The starting design was a 122-residue nanobody set against a tetratricopeptide repeat protein from Gammaproteobacteria. All structures and binding outcomes described here were computed, with no measured affinities behind them.

Target sequence: MDTIIKQAIELRKEAKYQESRDLLATLLDDEKYAAKAHLHIAWSYDNQGKEQQAIEHYVLSLSGVLSSVERFDALFGLASTYRSLGLYAEALSYFEQTK

Starting nanobody: QVQLQESGGGLVQAGGSLRLSCAAAGRTDSIDAIGWFRQAPGKEREFVGTMDWGVGLTYYADSVKGRFIISRDNAKNTVYLQMNSLKPEDTAVYYCAAGPYGSANSERYNYWGQGTQVTVSS

Backbone model:
Amino acid sequence: MDTIIKQAIELRKEAKYQESRDLLATLLDDEKYAAKAHLHIAWSYDNQGKEQQAIEHYVLSLSGVLSSVERFDALFGLASTYRSLGLYAEALSYFEQTK
Amino acid sequence: QVQLQESGGGLVQAGGSLRLSCAAAGRTDSIDAIGWFRQAPGKEREFVGTMDWGVGLTYYADSVKGRFIISRDNAKNTVYLQMNSLKPEDTAVYYCAAGPYGSANSERYNYWGQGTQVTVSS
Repeated sequence: MDTIIKQAIELRKEAKYQESRDLLATLLDDEKYAAKAHLHIAWSYDNQGKEQQAIEHYVLSLSGVLSSVERFDALFGLASTYRSLGLYAEALSYFEQTK
Repeated sequence: QVQLQESGGGLVQAGGSLRLSCAAAGRTDSIDAIGWFRQAPGKEREFVGTMDWGVGLTYYADSVKGRFIISRDNAKNTVYLQMNSLKPEDTAVYYCAAGPYGSANSERYNYWGQGTQVTVSS
């Protein structure tokens, strides 16, 4: 599990974004790891500037099992992405949830 | 193009306090966040806390909430970690990291300091 995520991170660093997401997708059937996988998929889309796809995966991540620090990252990522789209009311709502 | 220098580490008895500094130099105009991380011997690096002054937010790992406080001196490009009520479990090398956004994930930071040792004796 950690190996798959580490490999996906390396692929993202190499700008092999789709390959990274394909690898993370193999975790989406595992209820224990699906939320973490969605978080990393969201970051991959964020790195490409694909805000709508990133939002979708942040939301999926937040519906699953996350540690407190992972939940913070998902909420912050969602808020920051809404802010970059100029959707300030939505951004503020999610920033408040990080507190 | 950004250099980070930690300072303020040392030996302290349990219950004591230390203040770490992270001074930034170079082209800091794209830096809006700092993260503090630590690594104890034989353990993986772990998140301590972050400050994102672009959005006015601080966030701390559960293990340090209420004991550690991040602050920033805007005039000196310096961020501090005030560590209170220290425990032997806080013994580690402490690293500061900088980037455009605050995160609990170390890979989201672009620049890293060399680390400063904190040792808390019982």

Residues are numbered sequentially along each chain, not by an antibody scheme. The nanobody's CDR2 lay over a hydrophobic patch formed by target Phe72, Phe76 and Phe95, with framework Phe47 against target Val69. In CDR3, Ser103 and the backbones of Ala104 and Asn105 hydrogen-bonded to target Asp73. Further along that loop, Asn105 and Arg108 rested on target Trp43, and Glu107 formed a salt bridge with target Arg12. Each round modified the parent sequence, meaning the best design up to that point, and was compared with it.

## Round 1: Gly102Leu + Asn105Phe

Gly102Leu + Asn105Phe came out behind in the prediction, so the starting design remained the parent sequence. Binder Gly102 had only grazed target Phe76, while Asn105 had lain against target Trp43 and bonded to Asp73 through its backbone. The variant could not be docked reliably, leaving no new contacts to interpret. The added bulk may have crowded CDR3, but neither substitution could be blamed individually.

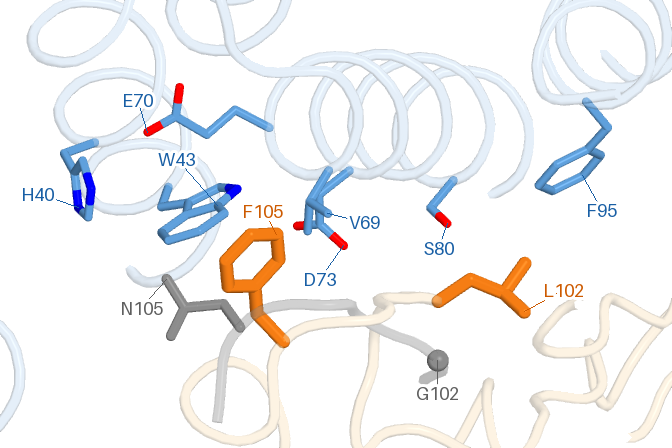
Gly102Leu + Asn105Phe near target Trp43, Asp73, Ser80 and Phe95, with old side chains in gray, new ones in orange and target residues in blue. These views use one predicted model apiece and draw its polar contacts as dashes; the description keeps to bonds found in a majority of the models.

## Round 2: Tyr101Arg

With Tyr101Arg the modelled interaction got much stronger, and the variant became the parent sequence. The CDR3 tyrosine had made little contact beyond brushing target Phe76. Arginine formed a salt bridge with target Asp46, hydrogen-bonded to Thr81 and Ser84, and lay along Ser80. Its long chain and positive, hydrogen-donating tip apparently suited this polar site well enough to offset the like charge of nearby target Arg83.

The rest of the interface shifted too. Binder Asp32 in CDR1 gained a salt bridge with target Arg83, and Asp52 in CDR2 gained a hydrogen bond to target Ser80, while binder Thr50 and Leu57 left target Phe72.

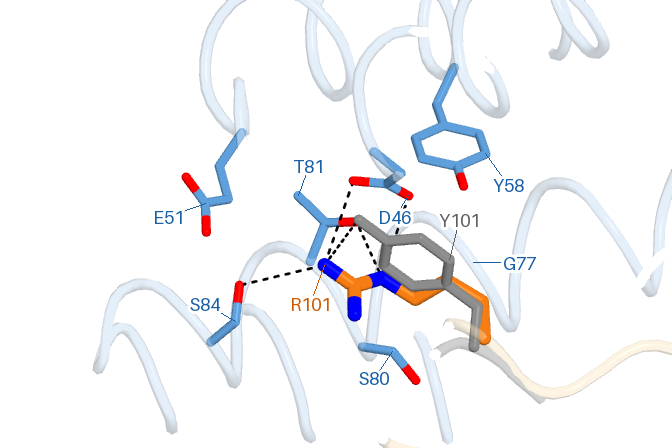
Tyr101Arg among target Asp46, Ser80, Thr81 and Ser84, with the old binder laid onto the new pose.

## Round 3: Val55Ile + Pro100Lys

Val55Ile + Pro100Lys gave a better predicted binder, and both substitutions were carried forward. In CDR2, valine had touched target Arg83 and Phe95; the larger isoleucine kept Arg83 and traded Phe95 for Tyr88 and Leu92. In CDR3, lysine settled against target Asn47, which proline had hardly reached. Either the extra hydrophobic reach or the longer, flexible side chain at 100 could have helped.

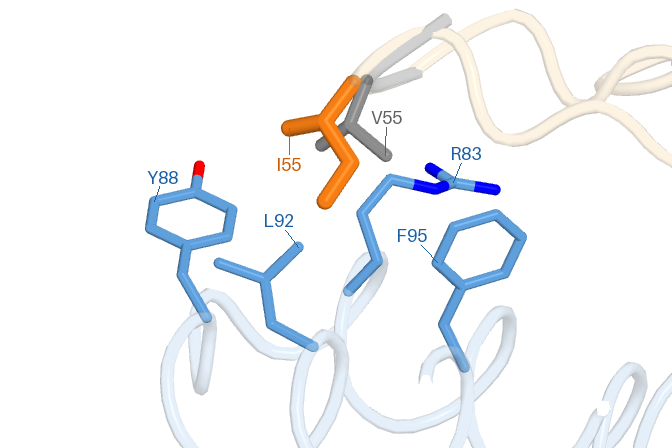
Val55Ile beside target Arg83, Tyr88, Leu92 and Phe95.

## Round 4: Leu57Phe + Gly102Asn

Leu57Phe + Gly102Asn fell far behind in the prediction and was dropped. Binder Leu57 had touched target Phe76, Ala79 and Phe95, whereas phenylalanine met Phe95 and Glu96. The new Asn102 pressed against target Phe76 and Phe95, placing a polar amide on an aromatic surface. Meanwhile binder Asp52 lost both target Phe76 and its hydrogen bond to Ser80, suggesting that one or both larger side chains had displaced it.

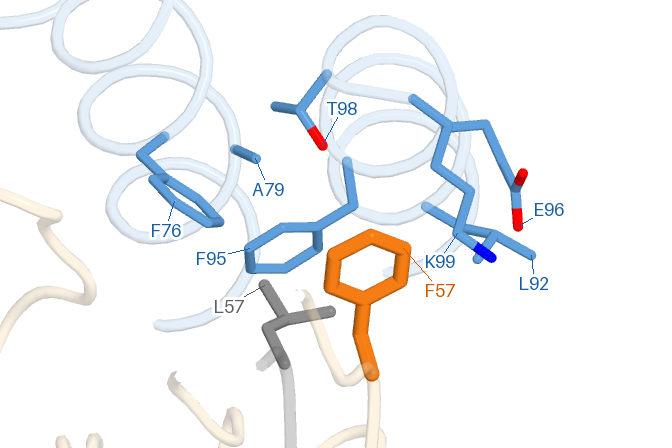
Leu57Phe near target Phe76, Ala79, Phe95 and Glu96.

## Round 5: Lys100Gln + Gly102Asp

The modelled interaction became much weaker with Lys100Gln + Gly102Asp, and the parent sequence stood. Glutamine found no lasting partner where lysine had rested on target Asn47. Aspartate at 102 sat against target Phe76, probably an unfavorable place for a charge. Binder Asp52 again lost its hold on target Phe76 and Ser80, which cast suspicion on position 102, the site shared with the previous round.

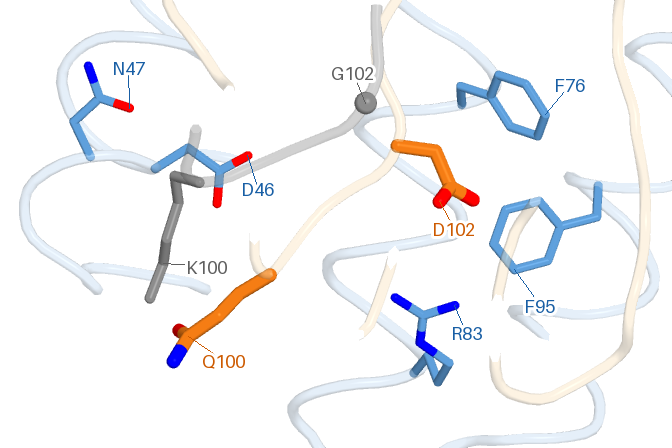
Lys100Gln + Gly102Asp with target Asp46, Asn47, Phe76, Arg83 and Phe95.

## Round 6: Asp32Trp + Ile55Asp

Asp32Trp + Ile55Asp made a far poorer predicted binder and was not kept. Tryptophan could not reproduce the salt bridge from binder Asp32 to target Arg83. At 55, a short, charged side chain replaced the isoleucine that had nestled against target Arg83, Tyr88 and Leu92. Both were plausible costs, but the variant had no dependable pose in which to examine them.

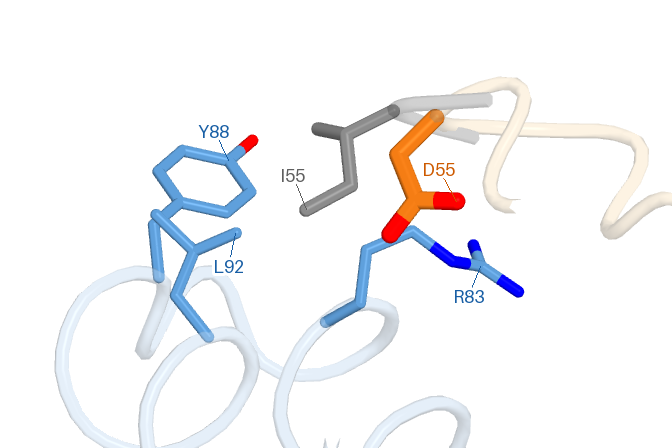
Ile55Asp beside target Arg83, Tyr88 and Leu92, with the variant laid onto the earlier design's pose.

## Round 7: Tyr109Gly

Tyr109Gly came out far behind in the prediction, so the tyrosine stayed. This CDR3 residue had only skimmed target Lys13, yet without it the model found no convincing placement for the nanobody. Direct contacts did not explain the loss. The ring may have supported the loop's shape, which a flexible glycine would do poorly.

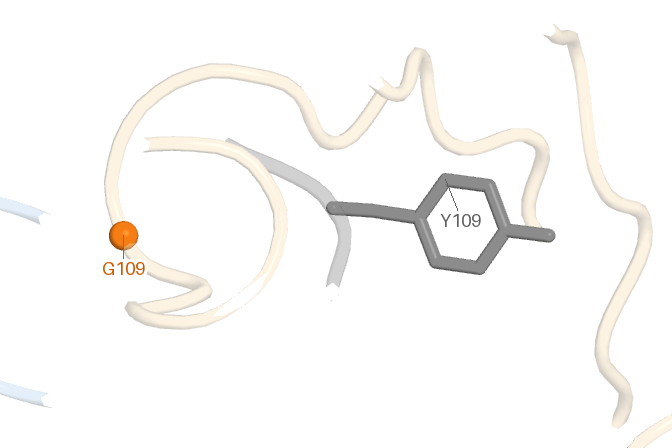
Tyr109Gly, with the variant laid onto the earlier design's pose and no target residue close enough to be drawn.

## Round 8: Gly54Ser + Ala104Trp

Gly54Ser + Ala104Trp weakened the modelled interaction and was set aside. Serine in CDR2 made no persistent contact, where glycine had been at the fringe of target Arg83. Binder Ala104 had touched target Phe72 and bonded to Asp73 through its backbone; tryptophan spread across Val69, Phe72 and Asp73 and still hydrogen-bonded to the last.

However, binder Asp52 lost its bond to target Ser80, and Arg101 no longer lay as snugly against target Asp46. The broader local contact, and new CDR2 backbone bonds to target Arg83, seemingly did not repay those losses.

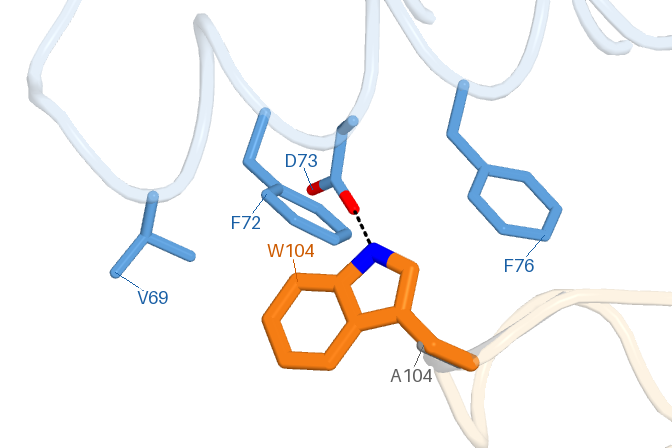
Ala104Trp against target Val69, Phe72, Asp73 and Phe76, with the old binder laid onto the new pose.

## Round 9: Ile55Met + Leu57Asp

Ile55Met + Leu57Asp came out ahead in the prediction and became the parent sequence. Methionine kept target Arg83 and Leu92 and exchanged Tyr88 for Ala91 and Phe95, as might suit a flexible hydrophobic chain on an uneven surface. Aspartate at 57 gave up leucine's contacts with target Phe76 and Ala79 but stayed on Phe95. It also formed a salt bridge with target Lys99, despite the like charge of Glu96 nearby.

Binder Asp52 additionally moved against target Arg83 and Phe95. The gain belonged to the pair, since neither substitution was tested alone.

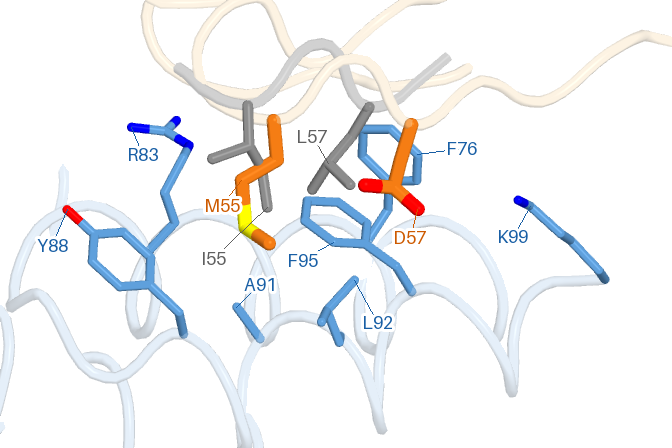
Ile55Met + Leu57Asp among target Arg83, Ala91, Leu92, Phe95 and Lys99.

## Round 10: Asp52Gln

Asp52Gln left the nanobody a much poorer predicted binder, and aspartate was retained. Binder Asp52 had lain against target Phe76 and Phe95 while hydrogen-bonding to Ser80 and forming a salt bridge with Arg83. The longer, neutral glutamine touched Phe76 and Ser80 but made neither polar link. Binder Asp32 also lost its bridge to target Arg83, and although Asp57 picked one up, that apparently could not replace the original arrangement.

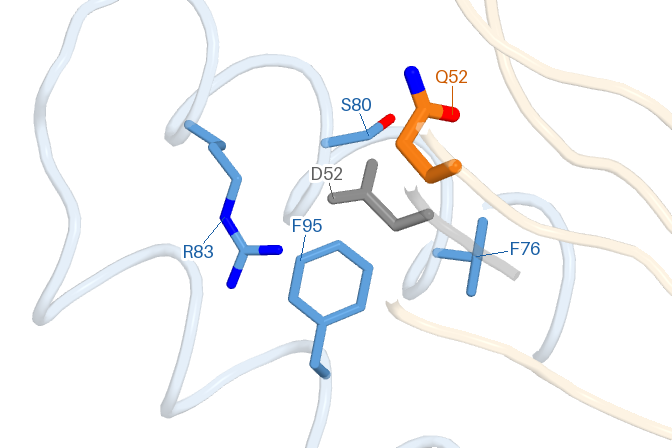
Asp52Gln with target Phe76, Ser80, Arg83 and Phe95.

## Round 11: Tyr59Trp

Predicted binding was essentially unchanged by Tyr59Trp, so the parent sequence kept its tyrosine. That CDR2 ring had covered target Phe72, Phe76 and Thr98. Tryptophan held both phenylalanines and swapped Thr98 for Val69 and Asp73, while binder Ala104 lost target Phe72. Either aromatic seemed adequate, with the larger one mostly redistributing contact.

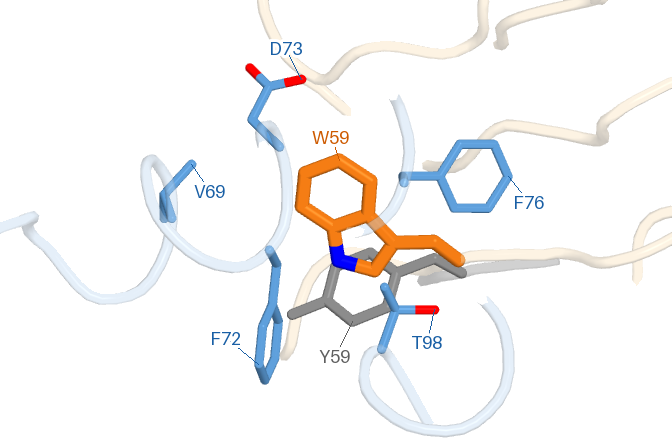
Tyr59Trp near target Val69, Phe72, Asp73, Phe76 and Thr98.

## Round 12: Asp32Glu

Asp32Glu finished about level in the prediction and was not adopted. Glutamate preserved the salt bridge to target Arg83, though it fitted less closely against that residue, and binder Arg101 lost a hydrogen bond to the backbone of target Ser80. Charge appeared to matter more here than exact side-chain length.

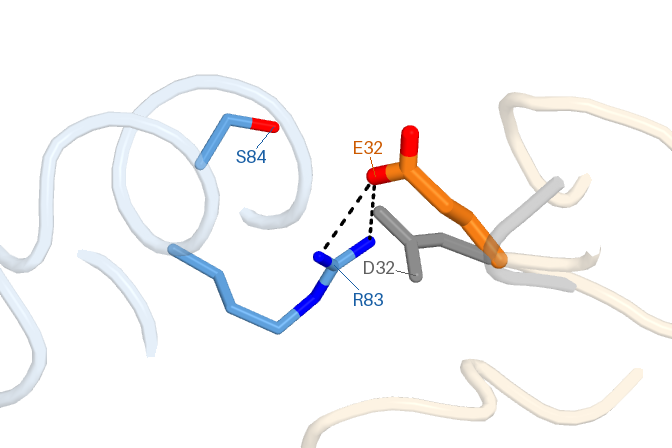
Asp32Glu next to target Arg83 and Ser84.

## Round 13: Asp52Leu + Thr58Leu

Under Asp52Leu + Thr58Leu the modelled interaction weakened sharply, and the pair was discarded. Leucine at 52 kept contact with target Phe76 and Phe95 but could not bond to Ser80 or pair with Arg83. Leucine at 58 had no consistent partner, where threonine had been marginally near target Phe76 and Lys99. Given the glutamine result, losing the carboxylate at 52 was the likelier cause.

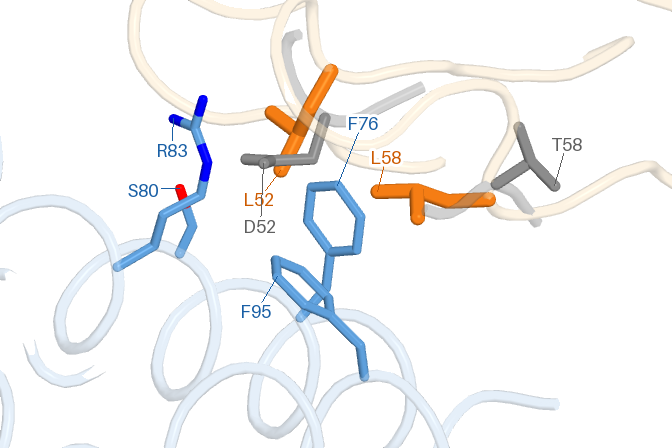
Asp52Leu + Thr58Leu with target Phe76, Ser80, Arg83 and Phe95.

## Round 14: Gly102Ser + Ala104Leu

Gly102Ser + Ala104Leu trailed the parent sequence by a wide margin in the prediction and went no further. Serine made fuller contact with target Phe76 than glycine had. Leucine touched target Phe72 and Phe76, but alanine's backbone bond to Asp73 was gone. Binder Asp32 also lost its salt bridge to target Arg83. A new bridge between binder Arg108 and target Asp46 suggested that the nanobody had shifted, perhaps to accommodate the extra bulk.

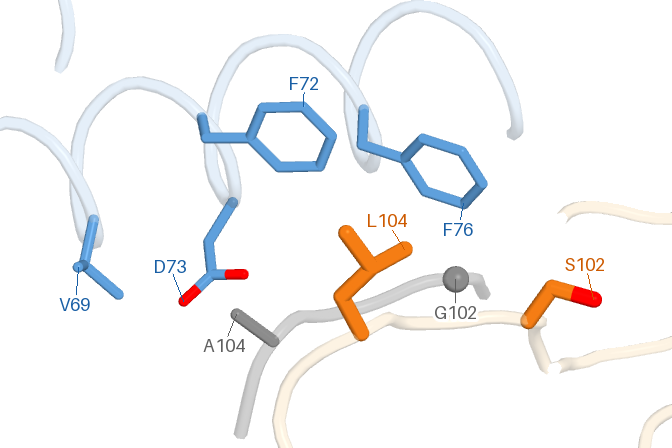
Gly102Ser + Ala104Leu near target Val69, Phe72, Asp73 and Phe76.

## Round 15: Gly102Ala

Gly102Ala produced a far poorer predicted binder, and glycine stayed. The added methyl group contacted target Phe76, while binder Thr50, Asp52 and Tyr59 all lost that ring. This round isolated position 102 and showed that even the smallest addition was costly in the model. Glycine probably left room for CDR2 to reach Phe76, or allowed a backbone shape that other residues resist. Either would fit all the earlier variants at this position.

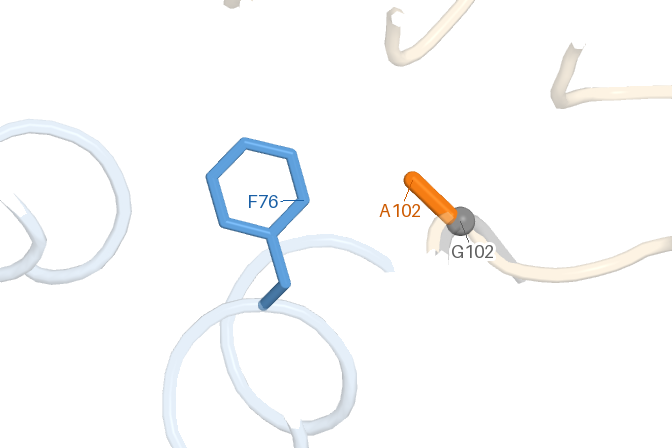
Gly102Ala against target Phe76.

## Round 16: Ser103Ala

Ser103Ala strengthened the modelled interaction and was kept. This CDR3 serine had hydrogen-bonded to target Asp73, whereas alanine simply rested against it, with the backbone bond from binder Ala104 still in place. Binder Lys100 regained target Asn47 while losing a bond to the Asp46 backbone, and Asn105 returned to target Trp43. The loop may have seated better without the hydroxyl, though the contacts did not clearly explain the gain.

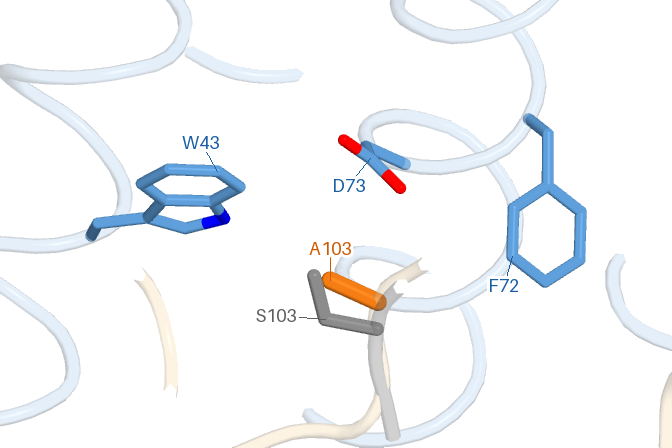
Ser103Ala with target Trp43, Phe72 and Asp73.

## The final design and what the target favors

The best design overall came from round 16 and was a far better predicted binder than the start, with a confidently modelled interface. It carried Val55Met + Leu57Asp + Pro100Lys + Tyr101Arg + Ser103Ala.

Final nanobody: QVQLQESGGGLVQAGGSLRLSCAAAGRTDSIDAIGWFRQAPGKEREFVGTMDWGMGDTYYADSVKGRFIISRDNAKNTVYLQMNSLKPEDTAVYYCAAGKRGAANSERYNYWGQGTQVTVSS

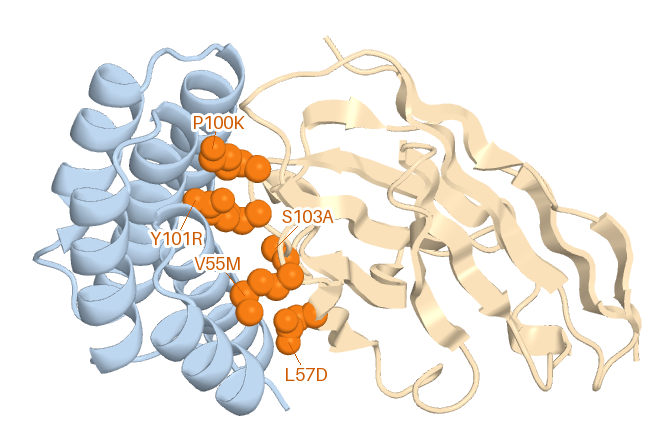
The whole final complex, with the target in pale blue, the binder in pale orange and the side chains that differ from the start as orange spheres.

The predictions favored charged anchors beside the target's aromatic patch. Binder Arg101, reaching target Asp46, Thr81 and Ser84, gave the clearest gain. Binder Asp52 supplied a short acid for target Ser80 and Arg83, and either acid served at binder position 32 opposite Arg83.

Around these anchors, the models favored a hydrophobic side chain at binder position 55 for target Leu92 and Phe95, an aromatic at 59 for Phe72, and small residues at 103 and 104 beside Asp73. Binder Asp57 and Lys100 were less certain preferences, since each arrived in a pair and the Asp57 bridge to target Lys99 was absent from the final model.

The predictions argued against any of the tested side chains at binder Gly102, removing the charge at 52, or stripping Tyr109 to glycine. Added bulk near target Phe72 and Phe76 never paid off in the models, and it often came at the expense of the polar contacts around Ser80 and Arg83.